Target, an exonuclease domain-containing protein from Actinomycetota: MSLAIRHFAVIDLETGGLNGESDPIYQVAAVCGELHPNETRLANISTWSSMIRLRRPWDAISAQHIHGISRRDLLFAPSSLQVLNNLFDRIGAREIVAHNLAFDWKFLTTAAQMNDLQLPNGPHLCTLRLSRRLDPDRQRSHRLSDICKRYGIDIGRSHDALHDAVATSEILPLLLRDQRLTE

Starting minibinder, 71 residues: MSLAVVREILDLAREADDERRIEVLVALHRGVKRQARRSPTRESRQARAAVEEAIRETKQYEIIKAILAAA

Structure prediction before any mutation:
């Protein structure tokens, strides 16, 4: 059993599509915290989120019926460079967590490249993959909301990146506990 | 880019602080100018005219004019 405190940055993105090489990021969120041995909740939590300015003011805003993000929100948002700098600084050396991290990481890789930034180097942990490993017969849904239901976590009805990052941060310690119990 | 989207952006620019308004109007003018050159339709010319009128009406007209001329 490890006695080390683990430091996590749990991220989530709201995007304009599924293609991390071509579709924009509209919003990023980070929930940073630490997990003490044998605990089931993160401690010393900080939260942060930001919208990202449209590259061009007239760019189409995709999937508005899902996320509700308006042109006003994005027109007055900080630049991609400003937002990525803040996000990467907050991540630091922490373990990087998301529900389906490969999806988010492709968007962040593209955005970092466009801004001439280096990505943080911390270890990756995908809660989707972890949840699937706990269900080897593939009998359960591993959507974030369904995992929360199974753990009795009430995530409300918000559809933004911060809400989803918080939900992911709450299931993370529980998934890790259950992984330990199956060893 | 449609005339309706241009009008929406112009309305938002009126509510912006001075620095952001300059940035938005400069970017928008470059966009409508390029569109009118590449696709010279009545709508694209109307969009360009709407942006140019909005620029002439803003307090920051002389600064915006100077920025656009330097390009």
């Amino acid at each position: 059993m490890s006695l080390a405190i683990r430091h996590f940055a749990v991220i989530d993105l709201e995007t304009g599509g599924l293609n991390g090489e071509s579709d924009p990021i509209y919003q990023v969120a980070a929930v940073c915290g630490e997990l003490h041995p044998n605990e089931t909740r993160l401690a010393n939590i900080s939260t942060w989120s930001s919208m990202i300015r449209l590259r061009r003011p007239w760019d189409a805003i995709s999937a508005q019926h899902i996320h509700g993000i308006s042109r006003r929100d994005l027109l007055f948002a900080p630049s991609s460079l400003q937002v990525l700098n803040n996000l990467f600084d907050r991540i630091g050396a922490r373990e990087i967590v998301a529900h389906n991290l490969a999806f988010d990481w492709k968007f962040l890789t593209t955005a970092a490249q466009m801004n001439d930034l280096q990505l943080p180097n911390g270890p990756h942990l995908c809660t989707l993959r972890l949840s699937r490993r706990l269900d080897p017969d593939r009998q359960r849904s591993h959507r974030l909301s369904d995992i929360c239901k199974r753990y009795g976590i009430d995530i409300g009805r918000s559809h933004d990146a911060l809400h989803d990052a918080v939900a992911t941060s709450e299931i993370l310690p529980l998934l890790l506990r259950d992984q330990r119990l199956t060893e | 880019m449609s005339l309706a989207v241009v009008r929406e952006i112009l309305d938002l620019a009126r509510e912006a602080d001075d620095e952001r308004r300059i940035e938005v109007l400069v970017a928008l003018h470059r966009g409508v100018k390029r569109q009118a050159r590449r696709s010279p339709t009545r709508e694209s010319r109307q969009a360009r005219a709407a942006v140019e009128e909005a620029i002439r009406e803003t307090k920051q007209y002389e600064i915006i004019k100077a920025i656009l001329a330097a390009a």

The site on the target combines helical residues R71, R72, L75 and F76 with loop residues R53, R55, R56, P57 and W58, so arginines flank its nonpolar surfaces. The binder meets it mainly with its first two helices. Nothing here is measured in a lab: every structure and outcome is a computed prediction. Each design makes one or more swaps in the current lead, which at first is the starting binder.

Could you check whether A16M gives the target a stronger partner than the starting binder? Yes, a stronger one is predicted. In the loop after binder helix 1, alanine touches only the target's F76, while methionine reaches L75 as well. Binder L12 and E15 also gain contact with F76, though V24 loses the target's L75. A longer, flexible side chain seems to cover this nonpolar patch better. A16M is carried forward in the current lead.

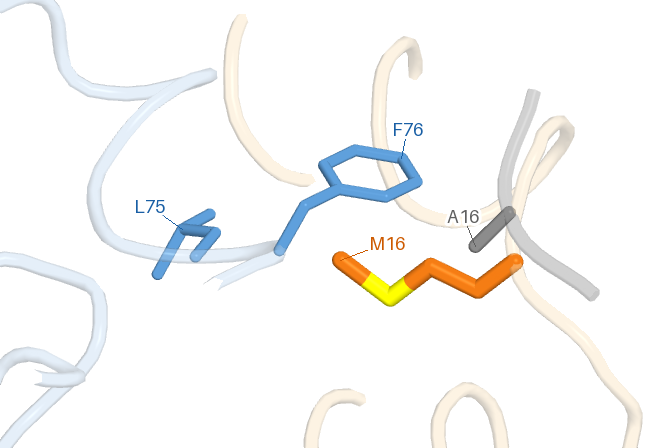
A16M beside target L75 and F76, with the old side chain gray, the new one orange and target residues blue. These views use one predicted model apiece and draw its polar contacts as dashes; some don't hold up in repeat predictions, and the text doesn't count them.

Might V5T, I9V, M16L and T58S together make a weaker binder? Yes, weaker in the prediction. In helix 1, T5 keeps the contact with target W58, but shortening I9 to valine gives up W58 and L75, leaving only P57. L16 keeps the target's F76 but loses L75, and binder position 58 has no steady contact either way. Binder V24 gains P57, while L12 loses F76. Thinner nonpolar coverage is a plausible cause, though no single swap can be blamed.

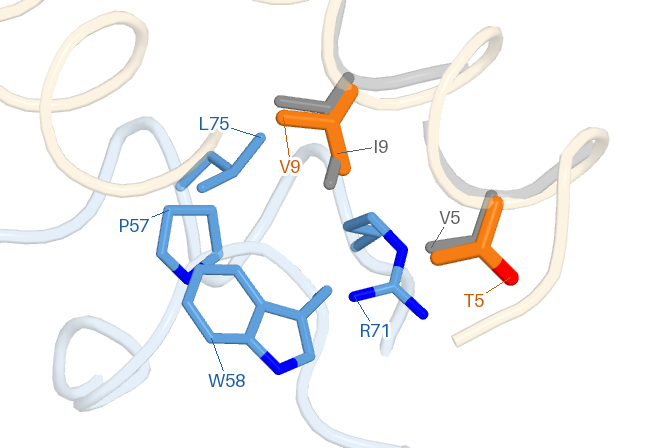
I9V and V5T with target P57, W58, R71 and L75.

Is the T58S variant a weaker or stronger partner? Apparently neither, as modelled. Neither threonine nor serine at this binder loop position makes steady contact with the target, so dropping a methyl group probably matters little. The current lead stays.

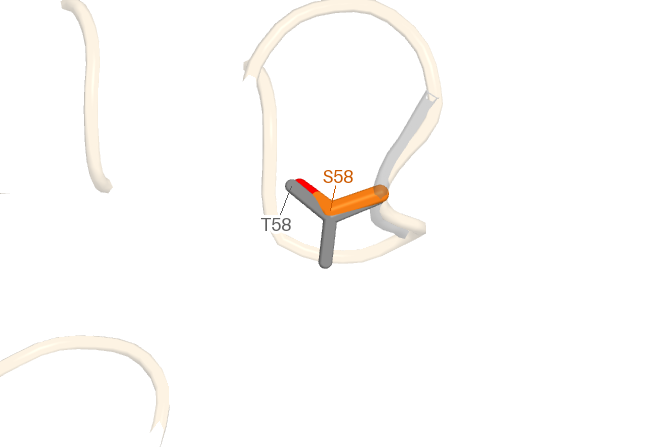
T58S, with no target residue near enough to draw.

Does combining E8N, E15Q, E23L and L28Y weaken or strengthen binding? It greatly weakens predicted binding, and the binder has no reliable placement. In the current lead, E8 and E15 of helix 1 form salt bridges with target R71 and R72, while in helix 2, E23 pairs with target R53 and L28 rests against W58. Removing three negative charges opposite arginines is a likely cost, although the bulkier tyrosine may also contribute.

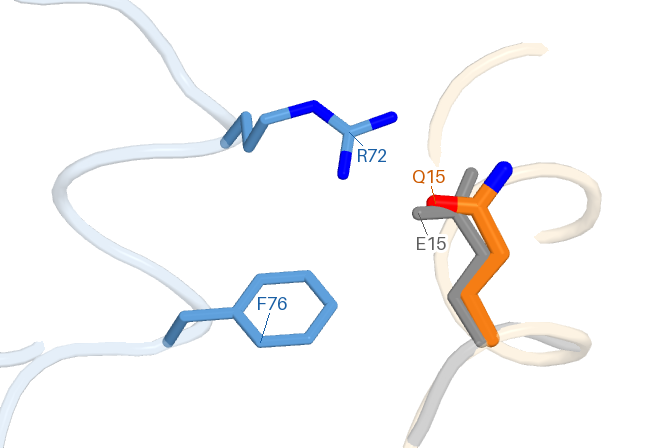
E15Q with target R72 and F76, the variant laid onto the earlier design's pose.

Is E15I a swap I'd regret ordering? Probably, since predicted binding gets worse. The binder's glutamate both touches target F76 and forms a salt bridge with R72. Isoleucine keeps the F76 contact but cannot pair with arginine, which suggests that the charge is worth more here than added nonpolar character.

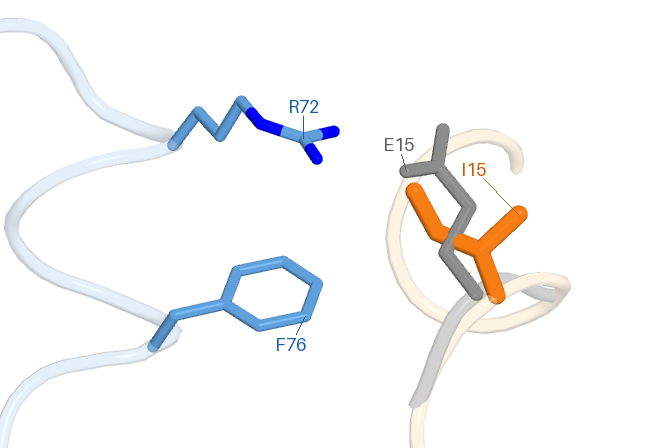
E15I beside target R72 and F76.

What would you predict for target engagement with V5T, E15N, A27N and L28I? Probably much weaker engagement. Binder T5 still meets the target's W58, and N27 in helix 2 meets P57 as alanine does. However, the short, neutral N15 only grazes target R72 and F76, and I28 hardly reaches W58. Losing the salt bridge fits the E15I result, but the other swaps may add to the drop.

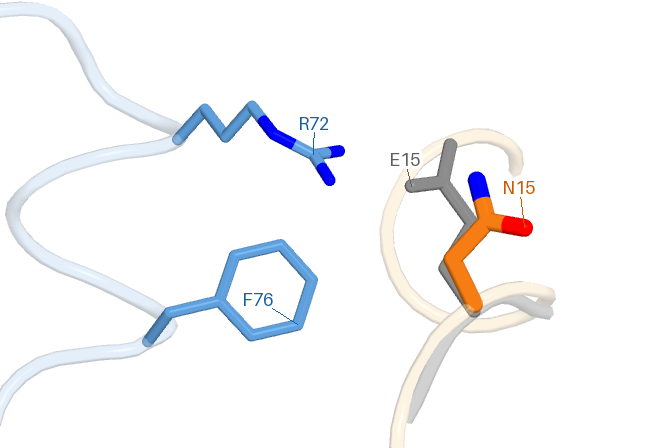
E15N beside target R72 and F76.

Could you check whether E8D, I9L, L12M and R20M give the target a stronger partner than the current lead? No, a far weaker one is predicted, with no dependable bound arrangement. In the current lead, E8 pairs with target R71, I9 touches P57, W58 and L75, and L12 touches R71, R72 and F76. Binder R20, in helix 2, hydrogen-bonds to the target's L75 backbone despite lying near the like-charged R53. Methionine cannot make that bond, and the other swaps preserve chemistry but alter reach or shape. Their separate costs are unknown.

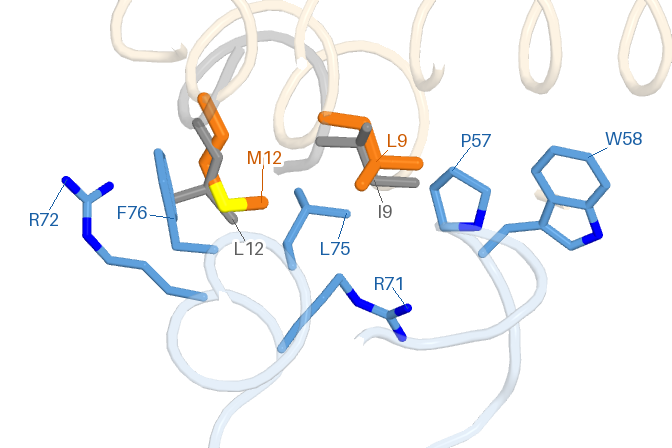
L12M and I9L with target P57, W58, R71, R72, L75 and F76.

I wonder whether E8R makes this a weaker binder? Yes, far weaker by prediction, and its position on the target becomes uncertain. The binder's E8 lies along target R71 and forms a salt bridge with it. Arginine would replace that attraction with repulsion, so this single swap points to the pairing as an important anchor.

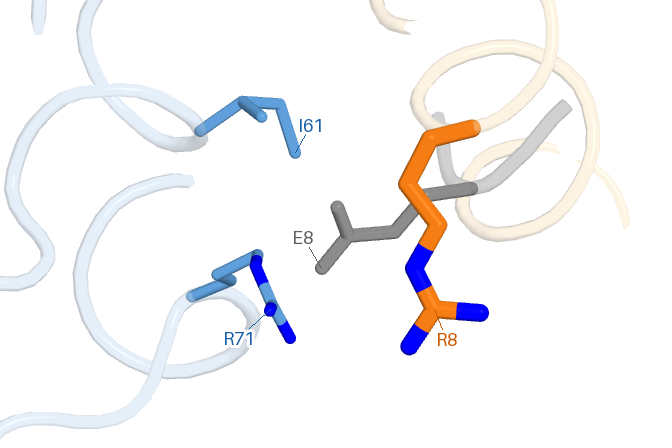
E8R near target I61 and R71.

Is the design with D18A, A27Q, E53A and A54G a weaker or stronger partner? Stronger, the prediction suggests. Binder Q27 keeps alanine's contact with target P57 and adds a hydrogen bond to the R55 backbone, while V24 also gains contact with P57. Binder position 18 in helix 2 and positions 53 and 54 in helix 3 have no steady target contact before or after. Glutamine's long reach and amide tip offer a plausible explanation, but A27Q is not tested alone. All four swaps join A16M in the current lead.

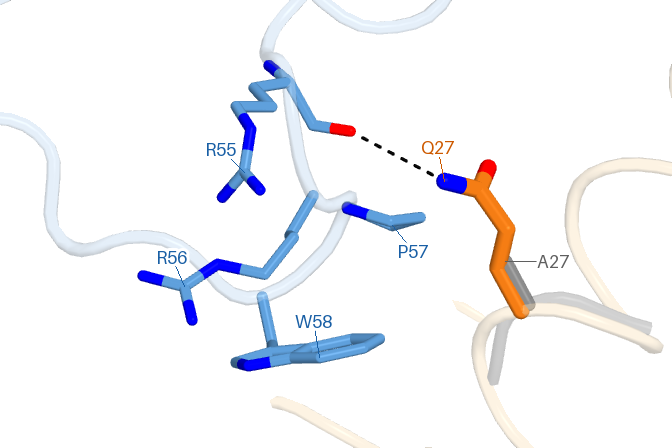
A27Q beside target R55, R56, P57 and W58.

Does L12F weaken or strengthen binding? It weakens it, as computed. Leucine in binder helix 1 touches target R71, R72 and F76. Phenylalanine keeps the last two and gains L75, but loses R71. The rigid ring may fit this spot less well, even though it is also nonpolar.

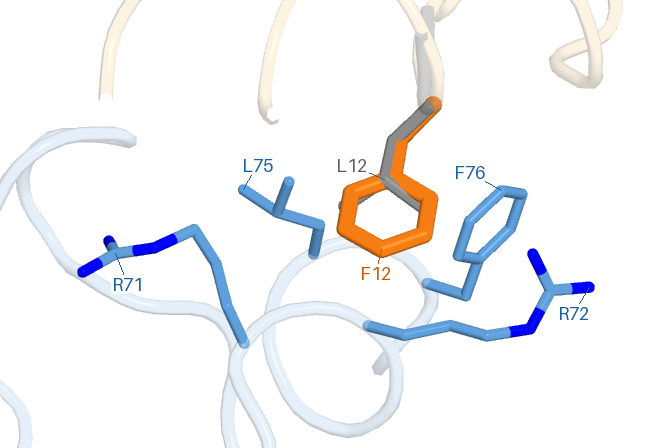
L12F among target R71, R72, L75 and F76.

Would I regret ordering M1I, E8Q, M16L and G31Y together? Probably, because predicted binding gets much worse. At the binder's N-terminus, I1 keeps the contact with target W58. Y31 now lies against that ring, which glycine only brushes, and Q27 reaches it too. But Q8 offers target R71 a hydrogen bond in place of a salt bridge, L16 and I9 lose target L75, and L12 loses F76. The added contact with W58 apparently cannot offset these combined losses.

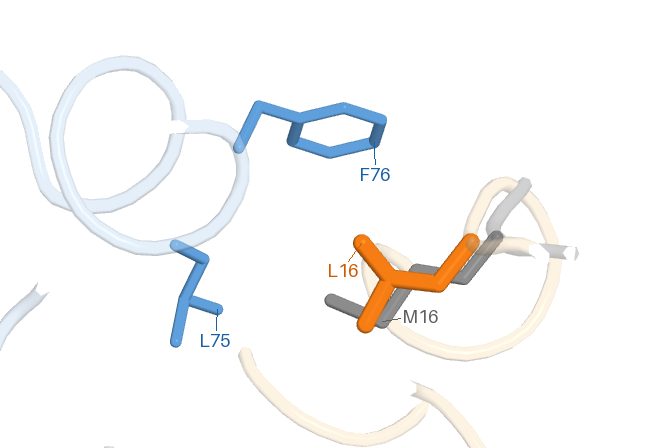
M16L beside target L75 and F76.

What would you predict for engagement with D17P? Probably no real change. This binder loop position follows M16, but neither aspartate nor proline holds a steady target contact. The loop seems to tolerate the stiffer residue, and the current lead stays.

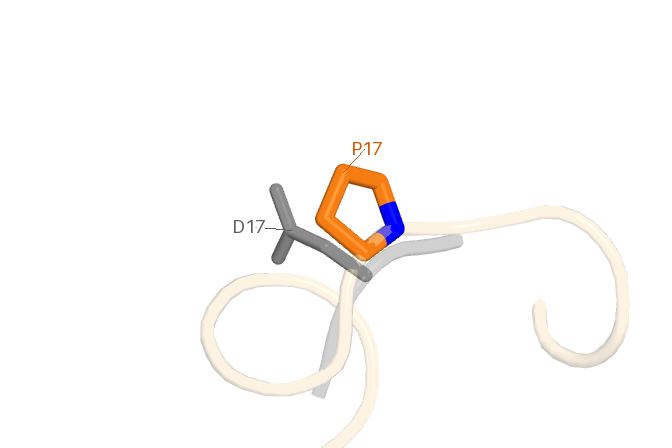
D17P, with no target residue close enough to show.

Could you check whether T58S, now made in the current lead, gives the target a stronger partner? No, an equivalent one is predicted. As before, neither side chain at binder position 58 steadily touches the target, and the swap is not kept.

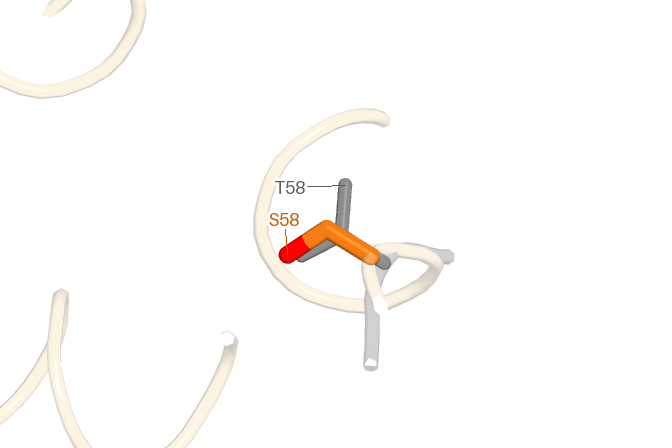
T58S, with no target residue within drawing range.

Can you tell me whether M1S, E8M, M16Y and R20Q make a weaker binder? Yes, a much weaker one is expected, and no trustworthy complex emerges. The swaps shrink the binder's M1, which touches target W58, and remove the charge that pairs with R71. They also replace M16, which spans target L75 and F76, and R20, which bonds to the L75 backbone. Losing E8 fits earlier results but need not be the whole cause.

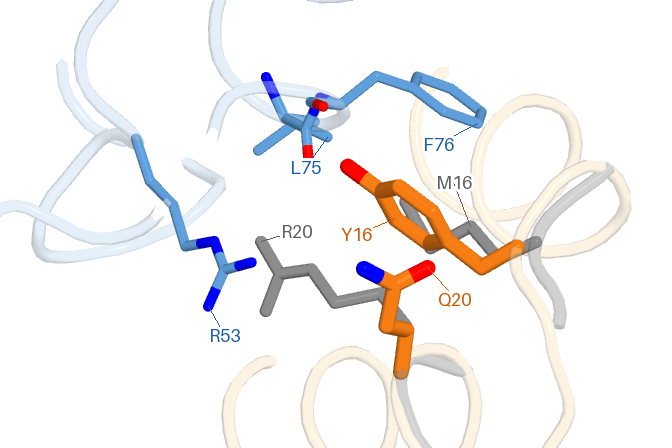
M16Y and R20Q with target R53, L75 and F76, the variant laid onto the earlier design's pose.

Is the variant with I9L, E23K, Q27R and L28A a weaker or stronger partner? Far weaker, it appears from the prediction, which cannot place the binder with confidence. In the current lead, E23 and L28 only skim target R53 and W58, whereas I9 touches P57, W58 and L75, and Q27 bonds to the R55 backbone. Two new positive charges near the target's arginine-rich loop could be repelled, and reshaping I9 may also hurt.

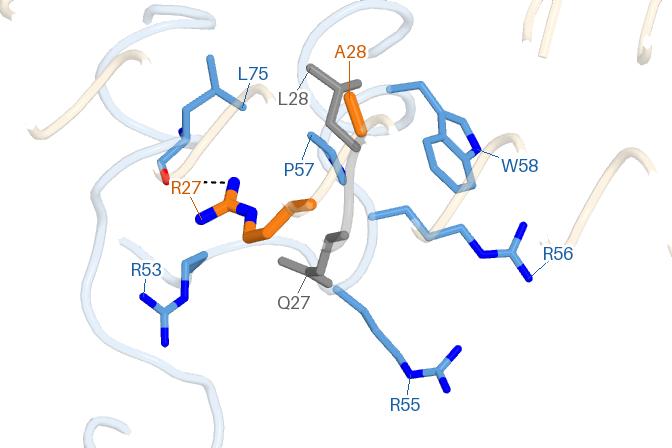
Q27R and L28A with target R53, R55, R56, P57, W58 and L75.

Do I9F, E23Y, V24I and G31A together weaken or strengthen binding? They sharply weaken predicted binding, leaving the bound geometry unresolved. Every swap adds bulk: at binder I9, which sits among target P57, W58 and L75, at V24 against P57, and at E23 and G31, which scarcely touch R53 and W58. Crowding is possible, but there are no reliable new contacts to confirm it.

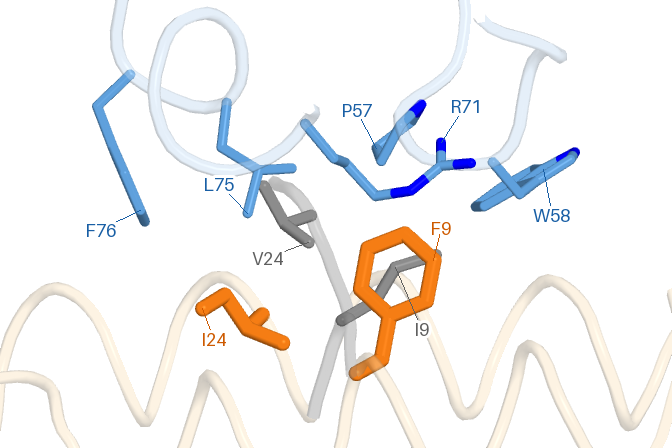
I9F and V24I with target P57, W58, R71, L75 and F76.

The best design overall carries A16M, D18A, A27Q, E53A and A54G. It is predicted to be a far better partner than the starting binder, and its modelled interface is confident.

Its sequence: MSLAVVREILDLAREMDAERRIEVLVQLHRGVKRQARRSPTRESRQARAAVEAGIRETKQYEIIKAILAAA

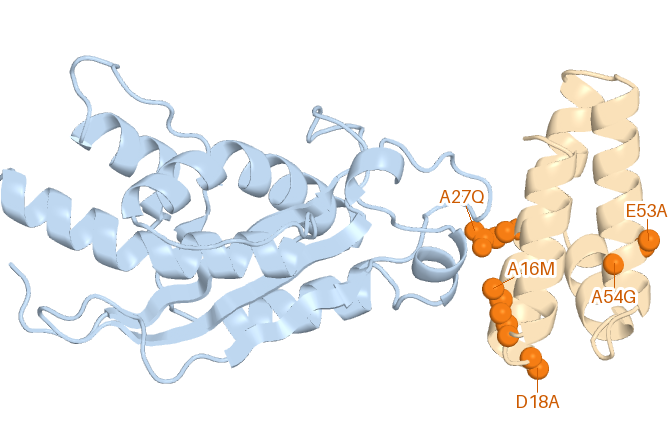
The final complex, with the target pale blue, the binder pale orange and side chains that differ from the start as orange spheres.

For this target, the predictions favor glutamates at binder positions 8 and 15, paired with target R71 and R72. They favor methionine at binder position 16, spanning target L75 and F76, and leucine over phenylalanine at 12. The case for I9 against target P57, W58 and L75, and for Q27 reaching the R55 backbone, rests on combined swaps and is less certain. Binder M1 and V5 against target W58, V24 against P57, and R20 bonded to the L75 backbone complete the interface, though none is tested alone.

The predictions argue against reversing the charge at binder position 8 or removing it at 15. More tentatively, they discourage any other swap at 8, resizing or reshaping I9, and adding positive charge opposite the target's arginine-rich loop. The swaps tried at binder positions 17 and 58, which lack steady target contacts, make little predicted difference.